Antibody Fv variants against bacterial ribosomal protein uL24

The target is uL24, a protein of the bacterial large ribosomal subunit. Its site combines strands that expose hydrophobic side chains with neighboring loops rich in charged residues.

Target sequence: MGDKIHIKRDDLVLVLSGRDKGKTGIVLKVYPKKKRAVVQGVNFIKKHMRPRSATEQGGIIEMEGTIHVSNLKLICPKCNRPTRISRRKLETGFSVRVCKKCGEVVERS

Starting Fv: VH: QVQLVQSGAEVKKPGASVKVSCKAFGYTLTEYLIHWVRQAPGQGLEWVGWISGSSGNTNYAQKFQGRVTMTRDTSISTAYMELSRLRSDDTAVYYCARPYLKPEGSSIWGQGTMVTVSS VL: DIQMTQSPSSVSASVGDRVTIACRASESILSLLNWYQQRPGKAPQLLIYAASLRASGVPSRFSGSGSGTDFTLTINSLQPEDFATYYCQQTYDLPLTFGGGTKLEIK

Predicted structure:
Amino acid sequence: MGDKIHIKRDDLVLVLSGRDKGKTGIVLKVYPKKKRAVVQGVNFIKKHMRPRSATEQGGIIEMEGTIHVSNLKLICPKCNRPTRISRRKLETGFSVRVCKKCGEVVERS
Amino acid sequence: QVQLVQSGAEVKKPGASVKVSCKAFGYTLTEYLIHWVRQAPGQGLEWVGWISGSSGNTNYAQKFQGRVTMTRDTSISTAYMELSRLRSDDTAVYYCARPYLKPEGSSIWGQGTMVTVSS
Amino acid sequence: DIQMTQSPSSVSASVGDRVTIACRASESILSLLNWYQQRPGKAPQLLIYAASLRASGVPSRFSGSGSGTDFTLTINSLQPEDFATYYCQQTYDLPLTFGGGTKLEIK
């Protein structure tokens, strides 16, 4: 009830703002408490890595950072359009996301 | 194993109607949209519209509004497209398709149904 | 309606060649563009979605790029099975619209 994040791992999303505006990518991880996600190909940052052994050098690598979920819009896997979601409770008691543009359940069956 | 199987070819006179069926195998029809796309001989692809498998709600391209009706029968996993007041420029192959973009994108297309409208 | 313009309308190439096909939208569609391959006598099949993501089972020699209004499909090292017609499609707004197609022929 308190976690109202519209994005889940494996969703295709559209970036709405910032330097990556207009990019699309697959959600790799969601951090619900921080309301942030890691999206493939989005928000690359430089990270200093410490040496792992005496013979291995550290260095700077690029990896995806996080992006706040408010900057992400779901691309519905069924109608292929950027969409907001609504929620519907199934007879089983589970809640599912519903695409507001086509009316289909977003979750994979 | 997932497939869409369409009804056979039709020959119609101008002014008649045609109803093409699209039967789903290997998945639950009520969980996806079905798109209808046509292709006139030697020409490109044209979107006709879609129907929601779950609700039966439709969206039609404006060009077909008033002449096309899409329905589905969930008990036999079948979607239908009916096109009325046929004219010669409706001659085309009509495809049904189920696109799905998660986690890897895919689309399942029927084999196509040739509709020939001849005077 | 959003008009999709493909170029060229046809291209002749040999096995092993690199081919680039262009698609232009009449207004920005962000990255919401699909590419389809249609072999003669067959239904279309999805190659690329969201401008640059390969569909399930599509070889890595196919790549898509672009955003806004200008998009490309690139085929590296053509194979005999790649001689087909290619269509772009925007998914940004209804009605969904396709480009006119690009026929890739063996030289």
């Amino acid at each position: 009830m308190g976690d109202k994040i519209h994005i889940k791992r494996d969703d295709l999303v559209l970036v709405l703002s910032g330097r990556d505006k207009g990019k699309t990518g697959i959600v790799l991880k969601v951090y619900p408490k921080k309301k942030r996600a890691v999206v493939q190909g989005v928000n690359f940052i430089k990270k200093h890595m410490r040496p792992r052994s005496a013979t291995e050098q550290g260095g700077i690598i690029e990896m995806e950072g996080t992006i706040h979920v408010s900057n992400l819009k779901l691309i519905c896997p069924k109608c292929n359009r950027p969409t907001r979601i609504s929620r519907r409770k199934l007879e089983t008691g589970f809640s599912v996301r519903v695409c507001k543009k086509c009316g289909e359940v977003v979750e994979r069956s | 194993q997932v497939q869409l199987v369409q009804s056979g070819a039709e020959v119609k006179k101008p002014g008649a109607s045609v109803k093409v069926s699209c039967k789903a195998f290997g998945y639950t029809l009520t969980e996806y949209l079905i798109h209808w796309v046509r292709q006139a001989p030697g020409q490109g692809l044209e979107w006709v519209g879609w129907i929601s498998g779950s609700s039966g709600n439709t969206n039609y391209a404006q060009k077909f509004q008033g002449r096309v009706t899409m329905t589905r029968d969930t008990s036999i996993s079948t979607a239908y497209m009916e096109l009325s007041r046929l004219r010669s420029d409706d001659t085309a192959v009509y495809y049904c398709a189920r696109p799905y973009l998660k986690p890897e994108g895919s689309s399942i297309w029927g084999q196509g149904t040739m509709v020939t409208v001849s005077s | 309606d959003i008009q999709m313009t493909q170029s060229p309308s046809s291209v002749s190439a040999s096995v092993g060649d690199r081919v680039t096909i262009a698609c232009r939208a009449s207004e920005s569609i962000l990255s919401l563009l699909n590419w389809y391959q249609q072999r003669p006598g067959k239904a279309p099949q999805l190659l690329i979605y969201a401008a640059s993501l390969r569909a399930s089972g599509v070889p890595s020699r196919f790549s898509g790029s672009g955003s806004g209004t200008d998009f490309t499909l690139t085929i590296n090292s053509l194979q005999p099975e790649d001689f087909a017609t290619y269509y772009c499609q925007q998914t940004y707004d209804l009605p969904l619209t396709f480009g006119g197609g690009t026929k890739l022929e063996i030289k």

All structures and binding effects described here are computed predictions rather than measurements. Binder residues carry a VH or VL label, and unlabeled residues belong to the target. Numbering runs sequentially along each chain, not by an antibody scheme. Each design is built on, and compared with, the best so far, called the incumbent.

The first design pairs VL L30→D with VL S31→G, which likely favors complex formation by a large margin. In CDR-L1, VL L30 rests against L14, while VL S31 touches T24 and hydrogen bonds to the G22 backbone. Afterward, the aspartate contacts both L14 and G22, and the glycine makes a backbone-to-backbone hydrogen bond with G22. Framework residue VL S67 also gains a bond to that backbone, and VH P103 reaches D10, though VH E31 loses its packing against S109. Glycine may let the loop settle closer, but the two substitutions cannot be separated here. Both are carried forward.

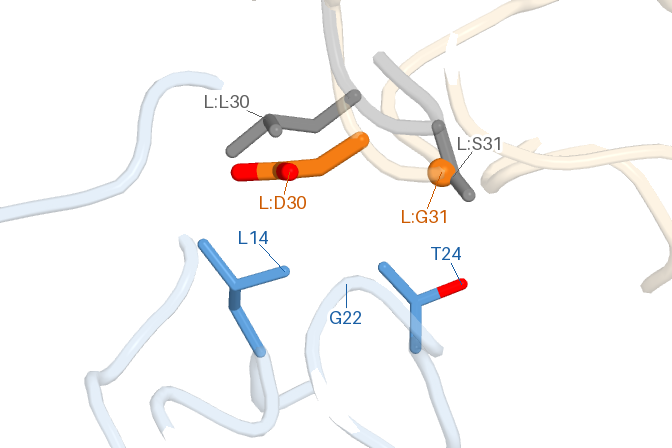
VL L30→D and VL S31→G beside target L14, G22 and T24, with old side chains gray, new ones orange and target residues blue. Here and below, any dashes link polar atoms that lie close in one sampled model; some don't hold up in repeat predictions, and the text doesn't count them.

Setting VL L32→Y plus VL T91→L against the incumbent gives the incumbent a large predicted advantage. VL L32 in CDR-L1 lies against hydrophobic I75 and P82, and VL T91 in CDR-L3 contacts N80 and hydrogen bonds to its backbone. The variant cannot be placed reliably, so its contacts are unknown. Both replacements are bulkier, and leucine lacks threonine's hydroxyl, making crowding or a lost bond plausible.

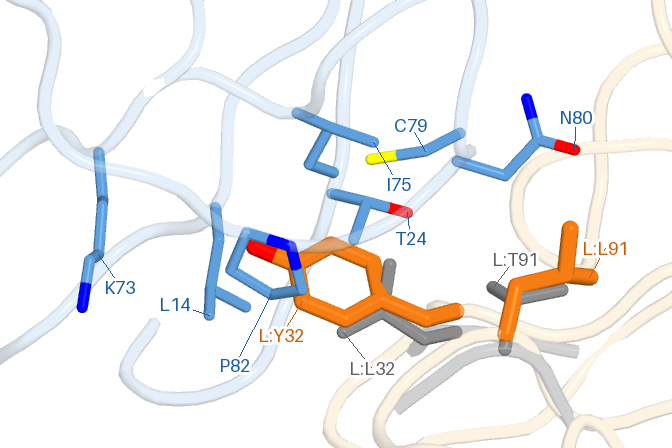
VL L32→Y and VL T91→L laid onto the earlier pose, near target I75, N80 and P82.

If VH L33→H and VH Y100→V were made, binding would probably be severely compromised. VH L33 in CDR-H1 sits against K78, C79, C102 and E104, while VH Y100 in CDR-H3 covers P77, K78 and R108. No dependable arrangement emerges for this design. A polar ring replacing leucine and a short branch replacing tyrosine could each disturb the fit against these loops.

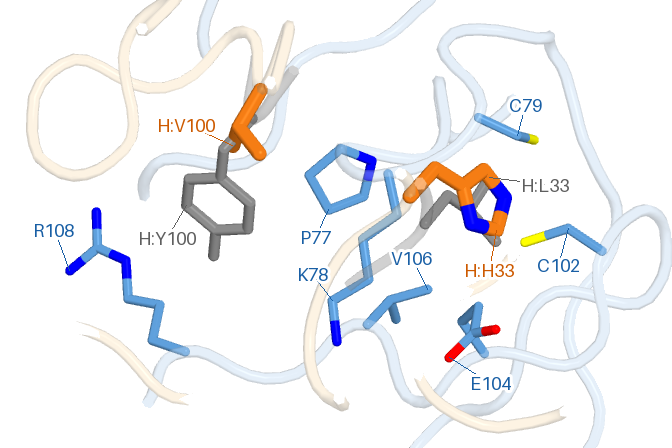
VH L33→H and VH Y100→V among target P77, K78, C79, C102, E104 and R108.

For this binder, VL T91→D is predicted to hinder binding greatly. The threonine packs against N80 and bonds to its backbone, whereas the aspartate variant has no trustworthy bound structure. Charged aspartate cannot donate a side-chain hydrogen bond and is costly to bury. Leucine cannot donate one either, so both results fit a preference for a small hydroxyl-bearing residue.

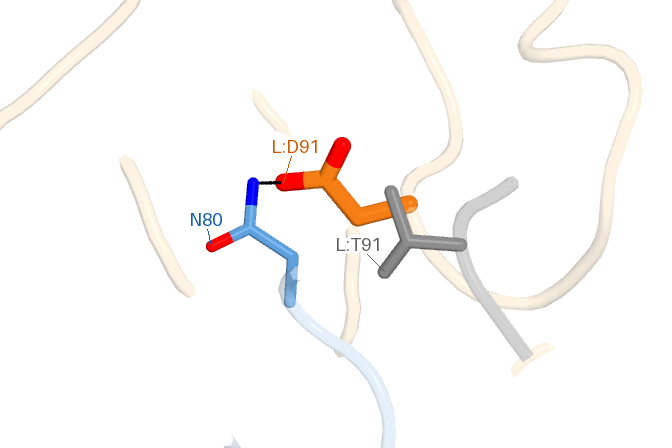
VL T91→D next to target N80.

When introduced into this binder, VH E31→L is expected to impair binding. This CDR-H1 position keeps its backbone hydrogen bond to K78, but its hydrogen bond to S109 gives way to simple packing. The polar interaction seems worth more than the nonpolar contact, and glutamate stays.

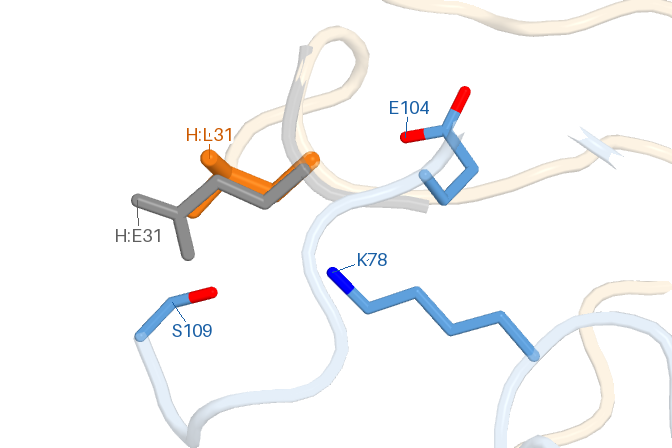
VH E31→L with target K78, E104 and S109.

Introduced alone, VH Y100→V gives a predicted affinity that is badly compromised. Where tyrosine spans P77, K78 and R108, valine only grazes P77. The VH P103 contact with D10 and the VL S67 bond to G22 disappear too, suggesting that the ring helps seat the whole Fv. This substitution could suffice to explain the earlier paired result, leaving the effect of VH L33→H unresolved.

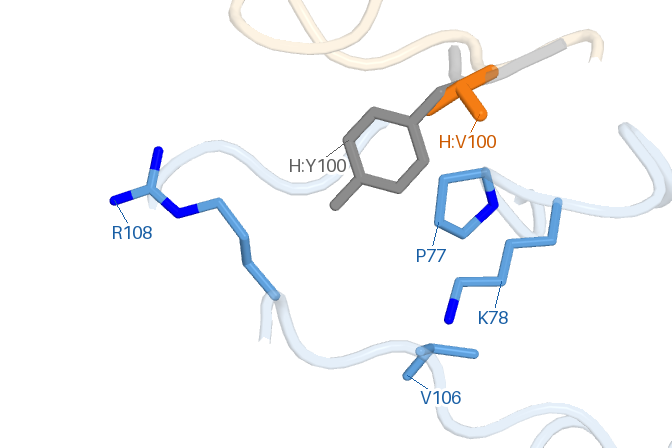
VH Y100→V with target P77, K78, V106 and R108.

VL L53→T likely disfavors complex formation strongly. The CDR-L2 leucine leans on I26, one of the hydrophobic strand residues, and with threonine the binding mode becomes uncertain. A shorter, more polar side chain presumably covers that isoleucine poorly.

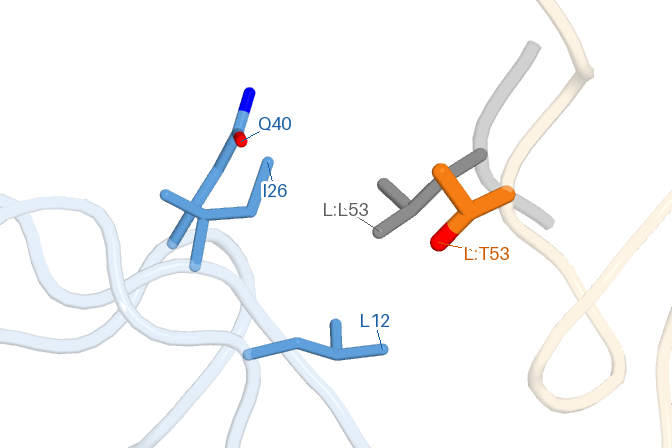
VL L53→T near target L12, I26 and Q40.

Comparing VL D30→V with the incumbent, the predicted advantage goes to the incumbent. Valine contacts L14 and G22 just as aspartate does, but the VL S67 bond to G22 is lost. That bond is also absent from the starting design, which has leucine here, so aspartate may support a loop position that permits it.

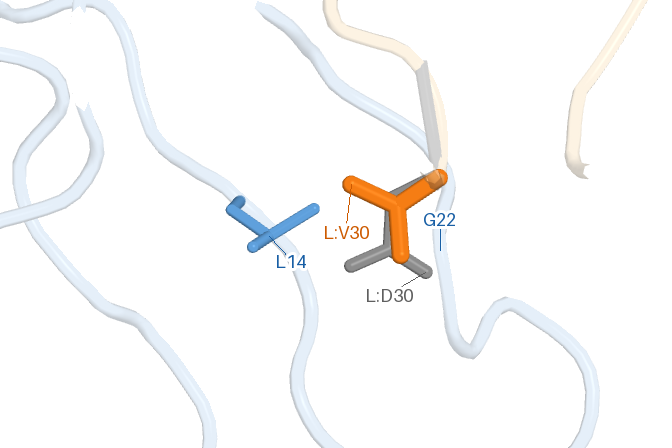
VL D30→V beside target L14 and G22.

If VH P99→L and VL D30→V were made together, binding would probably be about unchanged. Valine again keeps the local contacts while the VL S67 bond goes. At VH 99 in CDR-H3, proline and leucine alike only skim P77, K78 and N80. Since valine alone is unfavorable, leucine may compensate, though the contacts do not show how. Neither is kept.

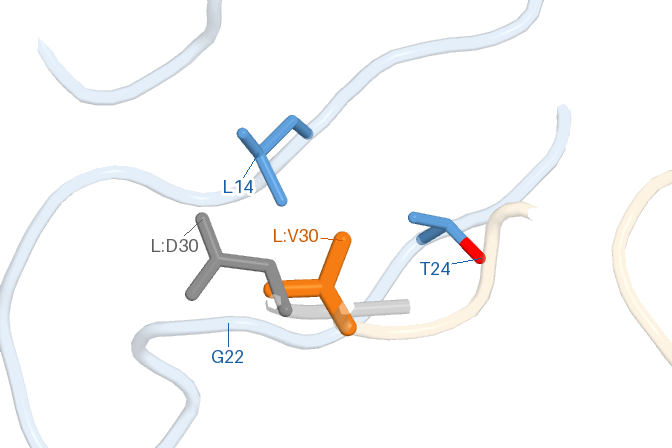
VL D30→V with target L14, G22 and T24.

For this binder, VH N57→K is predicted to help binding. Neither residue makes a persistent target contact from this CDR-H2 position, so contacts do not explain the gain. The lysine joins the incumbent.

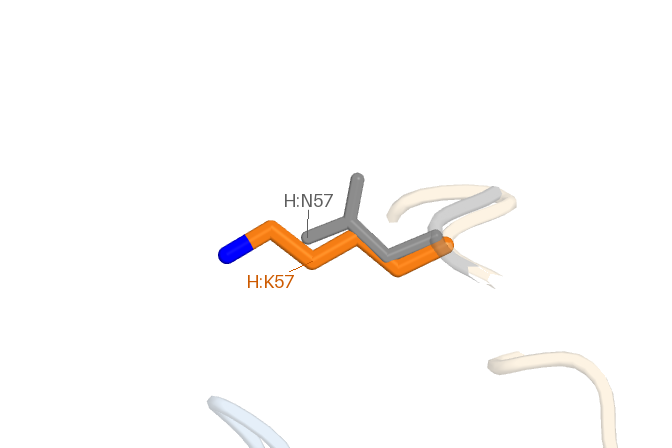
VH N57→K, with no target residue close enough to be drawn.

When introduced into this binder, VH E31→D has essentially no predicted effect on binding. Aspartate preserves the hydrogen bonds to K78 and S109 and adds packing against S109. Taken with the leucine result, this suggests that polar, acidic character matters more here than length. The incumbent retains glutamate.

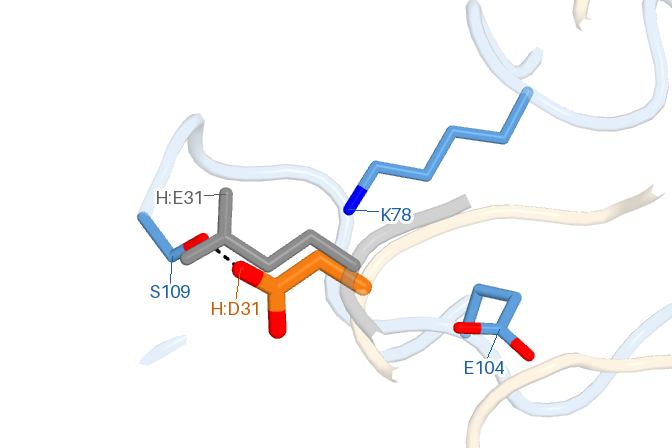
VH E31→D with target K78, E104 and S109.

Introduced into the binder, VL L96→Q gives an improved computed affinity. The CDR-L3 leucine has no lasting target contact, and glutamine just brushes C79. An amide may suit the nearby loop backbone better, but so faint a contact explains little. This design becomes the incumbent.

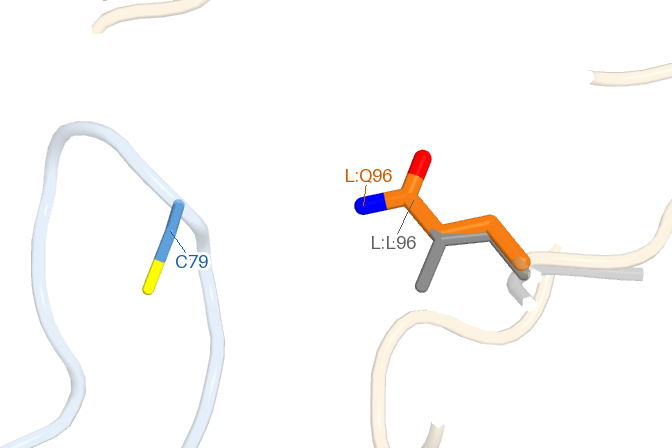
VL L96→Q near target C79.

VL A50→D with VL L94→I likely disfavors complex formation heavily. VL A50 in CDR-L2 nestles against L12 and makes a backbone hydrogen bond to T24, while VL L94 in CDR-L3 lies along R81. The variant yields no reliable placement. Pressing a charge against L12 is the more obvious chemical problem, but isoleucine's different branching could also matter, and neither is tested alone.

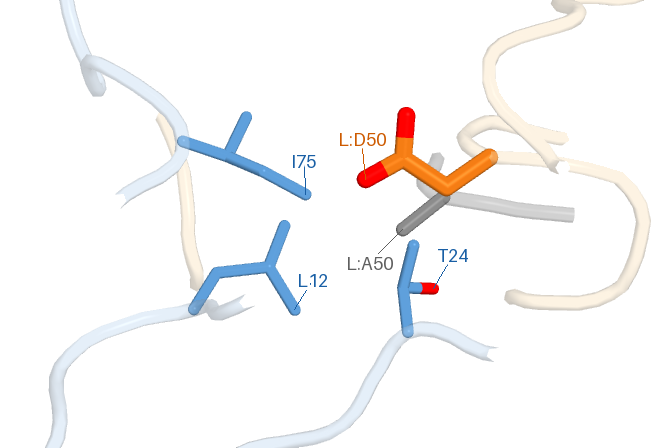
VL A50→D near target L12, T24 and I75.

VL Y92→L versus the incumbent is a predicted tie. The CDR-L3 tyrosine hardly reaches R81 and P82, whereas leucine packs against P82 and makes a backbone hydrogen bond to R81. VH K57 and VL Q96 also gain bonds to the backbones of K101 and C79, respectively. Extra contacts need not mean tighter predicted binding, and tyrosine stays.

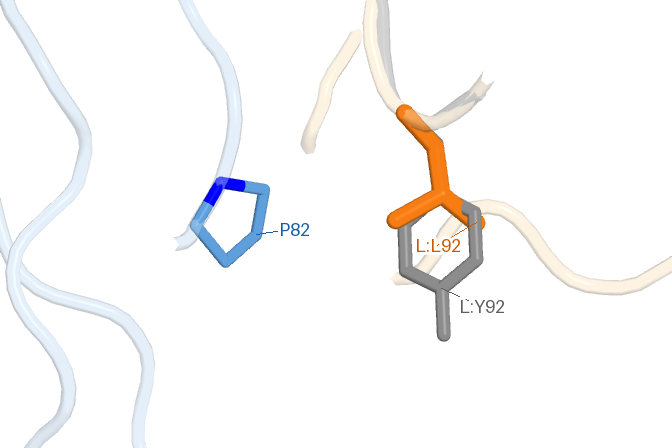
VL Y92→L beside target P82.

If VH R98→S and VH Y100→R were made, binding would probably be greatly compromised. VH 98 in CDR-H3 has no stable target contact either way, while arginine at VH 100 retains only a glancing touch on P77. VH Y32 loses K78, and VH P103 loses D10 and I26. A new VH H35 bond to the K78 backbone and VH W50 contacts with C79 and R81 apparently cannot compensate. Loss of the ring fits the valine result, although removing VH R98 could also reshape the loop.

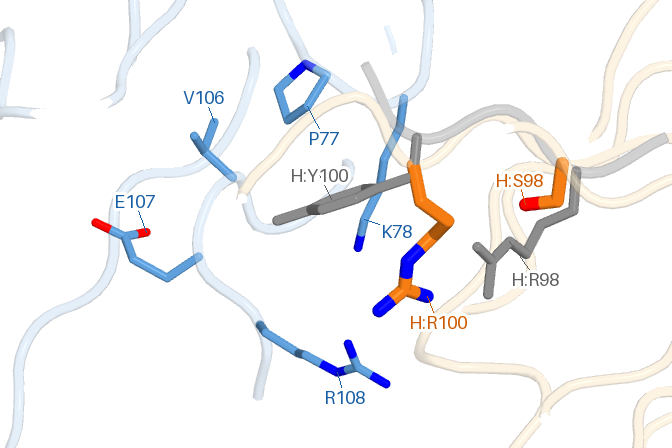
VH R98→S and VH Y100→R with target P77, K78, V106, E107 and R108.

The best design overall carries VH N57→K, VL L30→D, VL S31→G and VL L96→Q. It is predicted to bind far better than the start, with a confidently modelled interface.

Final Fv: VH: QVQLVQSGAEVKKPGASVKVSCKAFGYTLTEYLIHWVRQAPGQGLEWVGWISGSSGKTNYAQKFQGRVTMTRDTSISTAYMELSRLRSDDTAVYYCARPYLKPEGSSIWGQGTMVTVSS VL: DIQMTQSPSSVSASVGDRVTIACRASESIDGLLNWYQQRPGKAPQLLIYAASLRASGVPSRFSGSGSGTDFTLTINSLQPEDFATYYCQQTYDLPQTFGGGTKLEIK

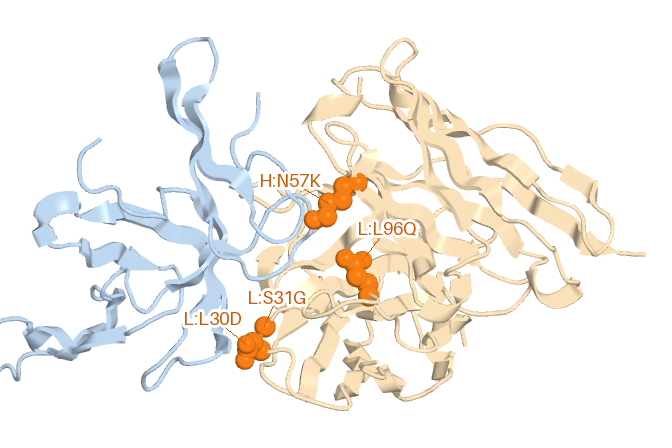
The final complex, with the target pale blue, the binder pale orange and side chains that differ from the start as orange spheres.

On the target's loops, the predictions favor an aromatic ring at VH 100 across P77, K78 and R108, and a small hydrogen bond donor at VL 91 against N80. Either acidic residue serves at VH 31 beside S109. The modelled interface also includes VH S52 and VH S54 bonding to E104, and salt bridges from VH K102 to D11 and VL D93 to R81, though none of these is varied.

On the strands, the predictions favor leucine at VL 53 over I26, and VL D30 with VL G31 against G22. Evidence for keeping nonpolar VH L33, VL L32, VL A50 and VL L94 comes only from paired substitutions. VH K57 and VL Q96 are favored without a clear structural reason. The things to avoid are removing the VH 100 ring, putting charge or bulk at VL 91, making the cover over L12 and I26 more polar, and replacing the acids at VH 31 or VL 30 with hydrophobic residues.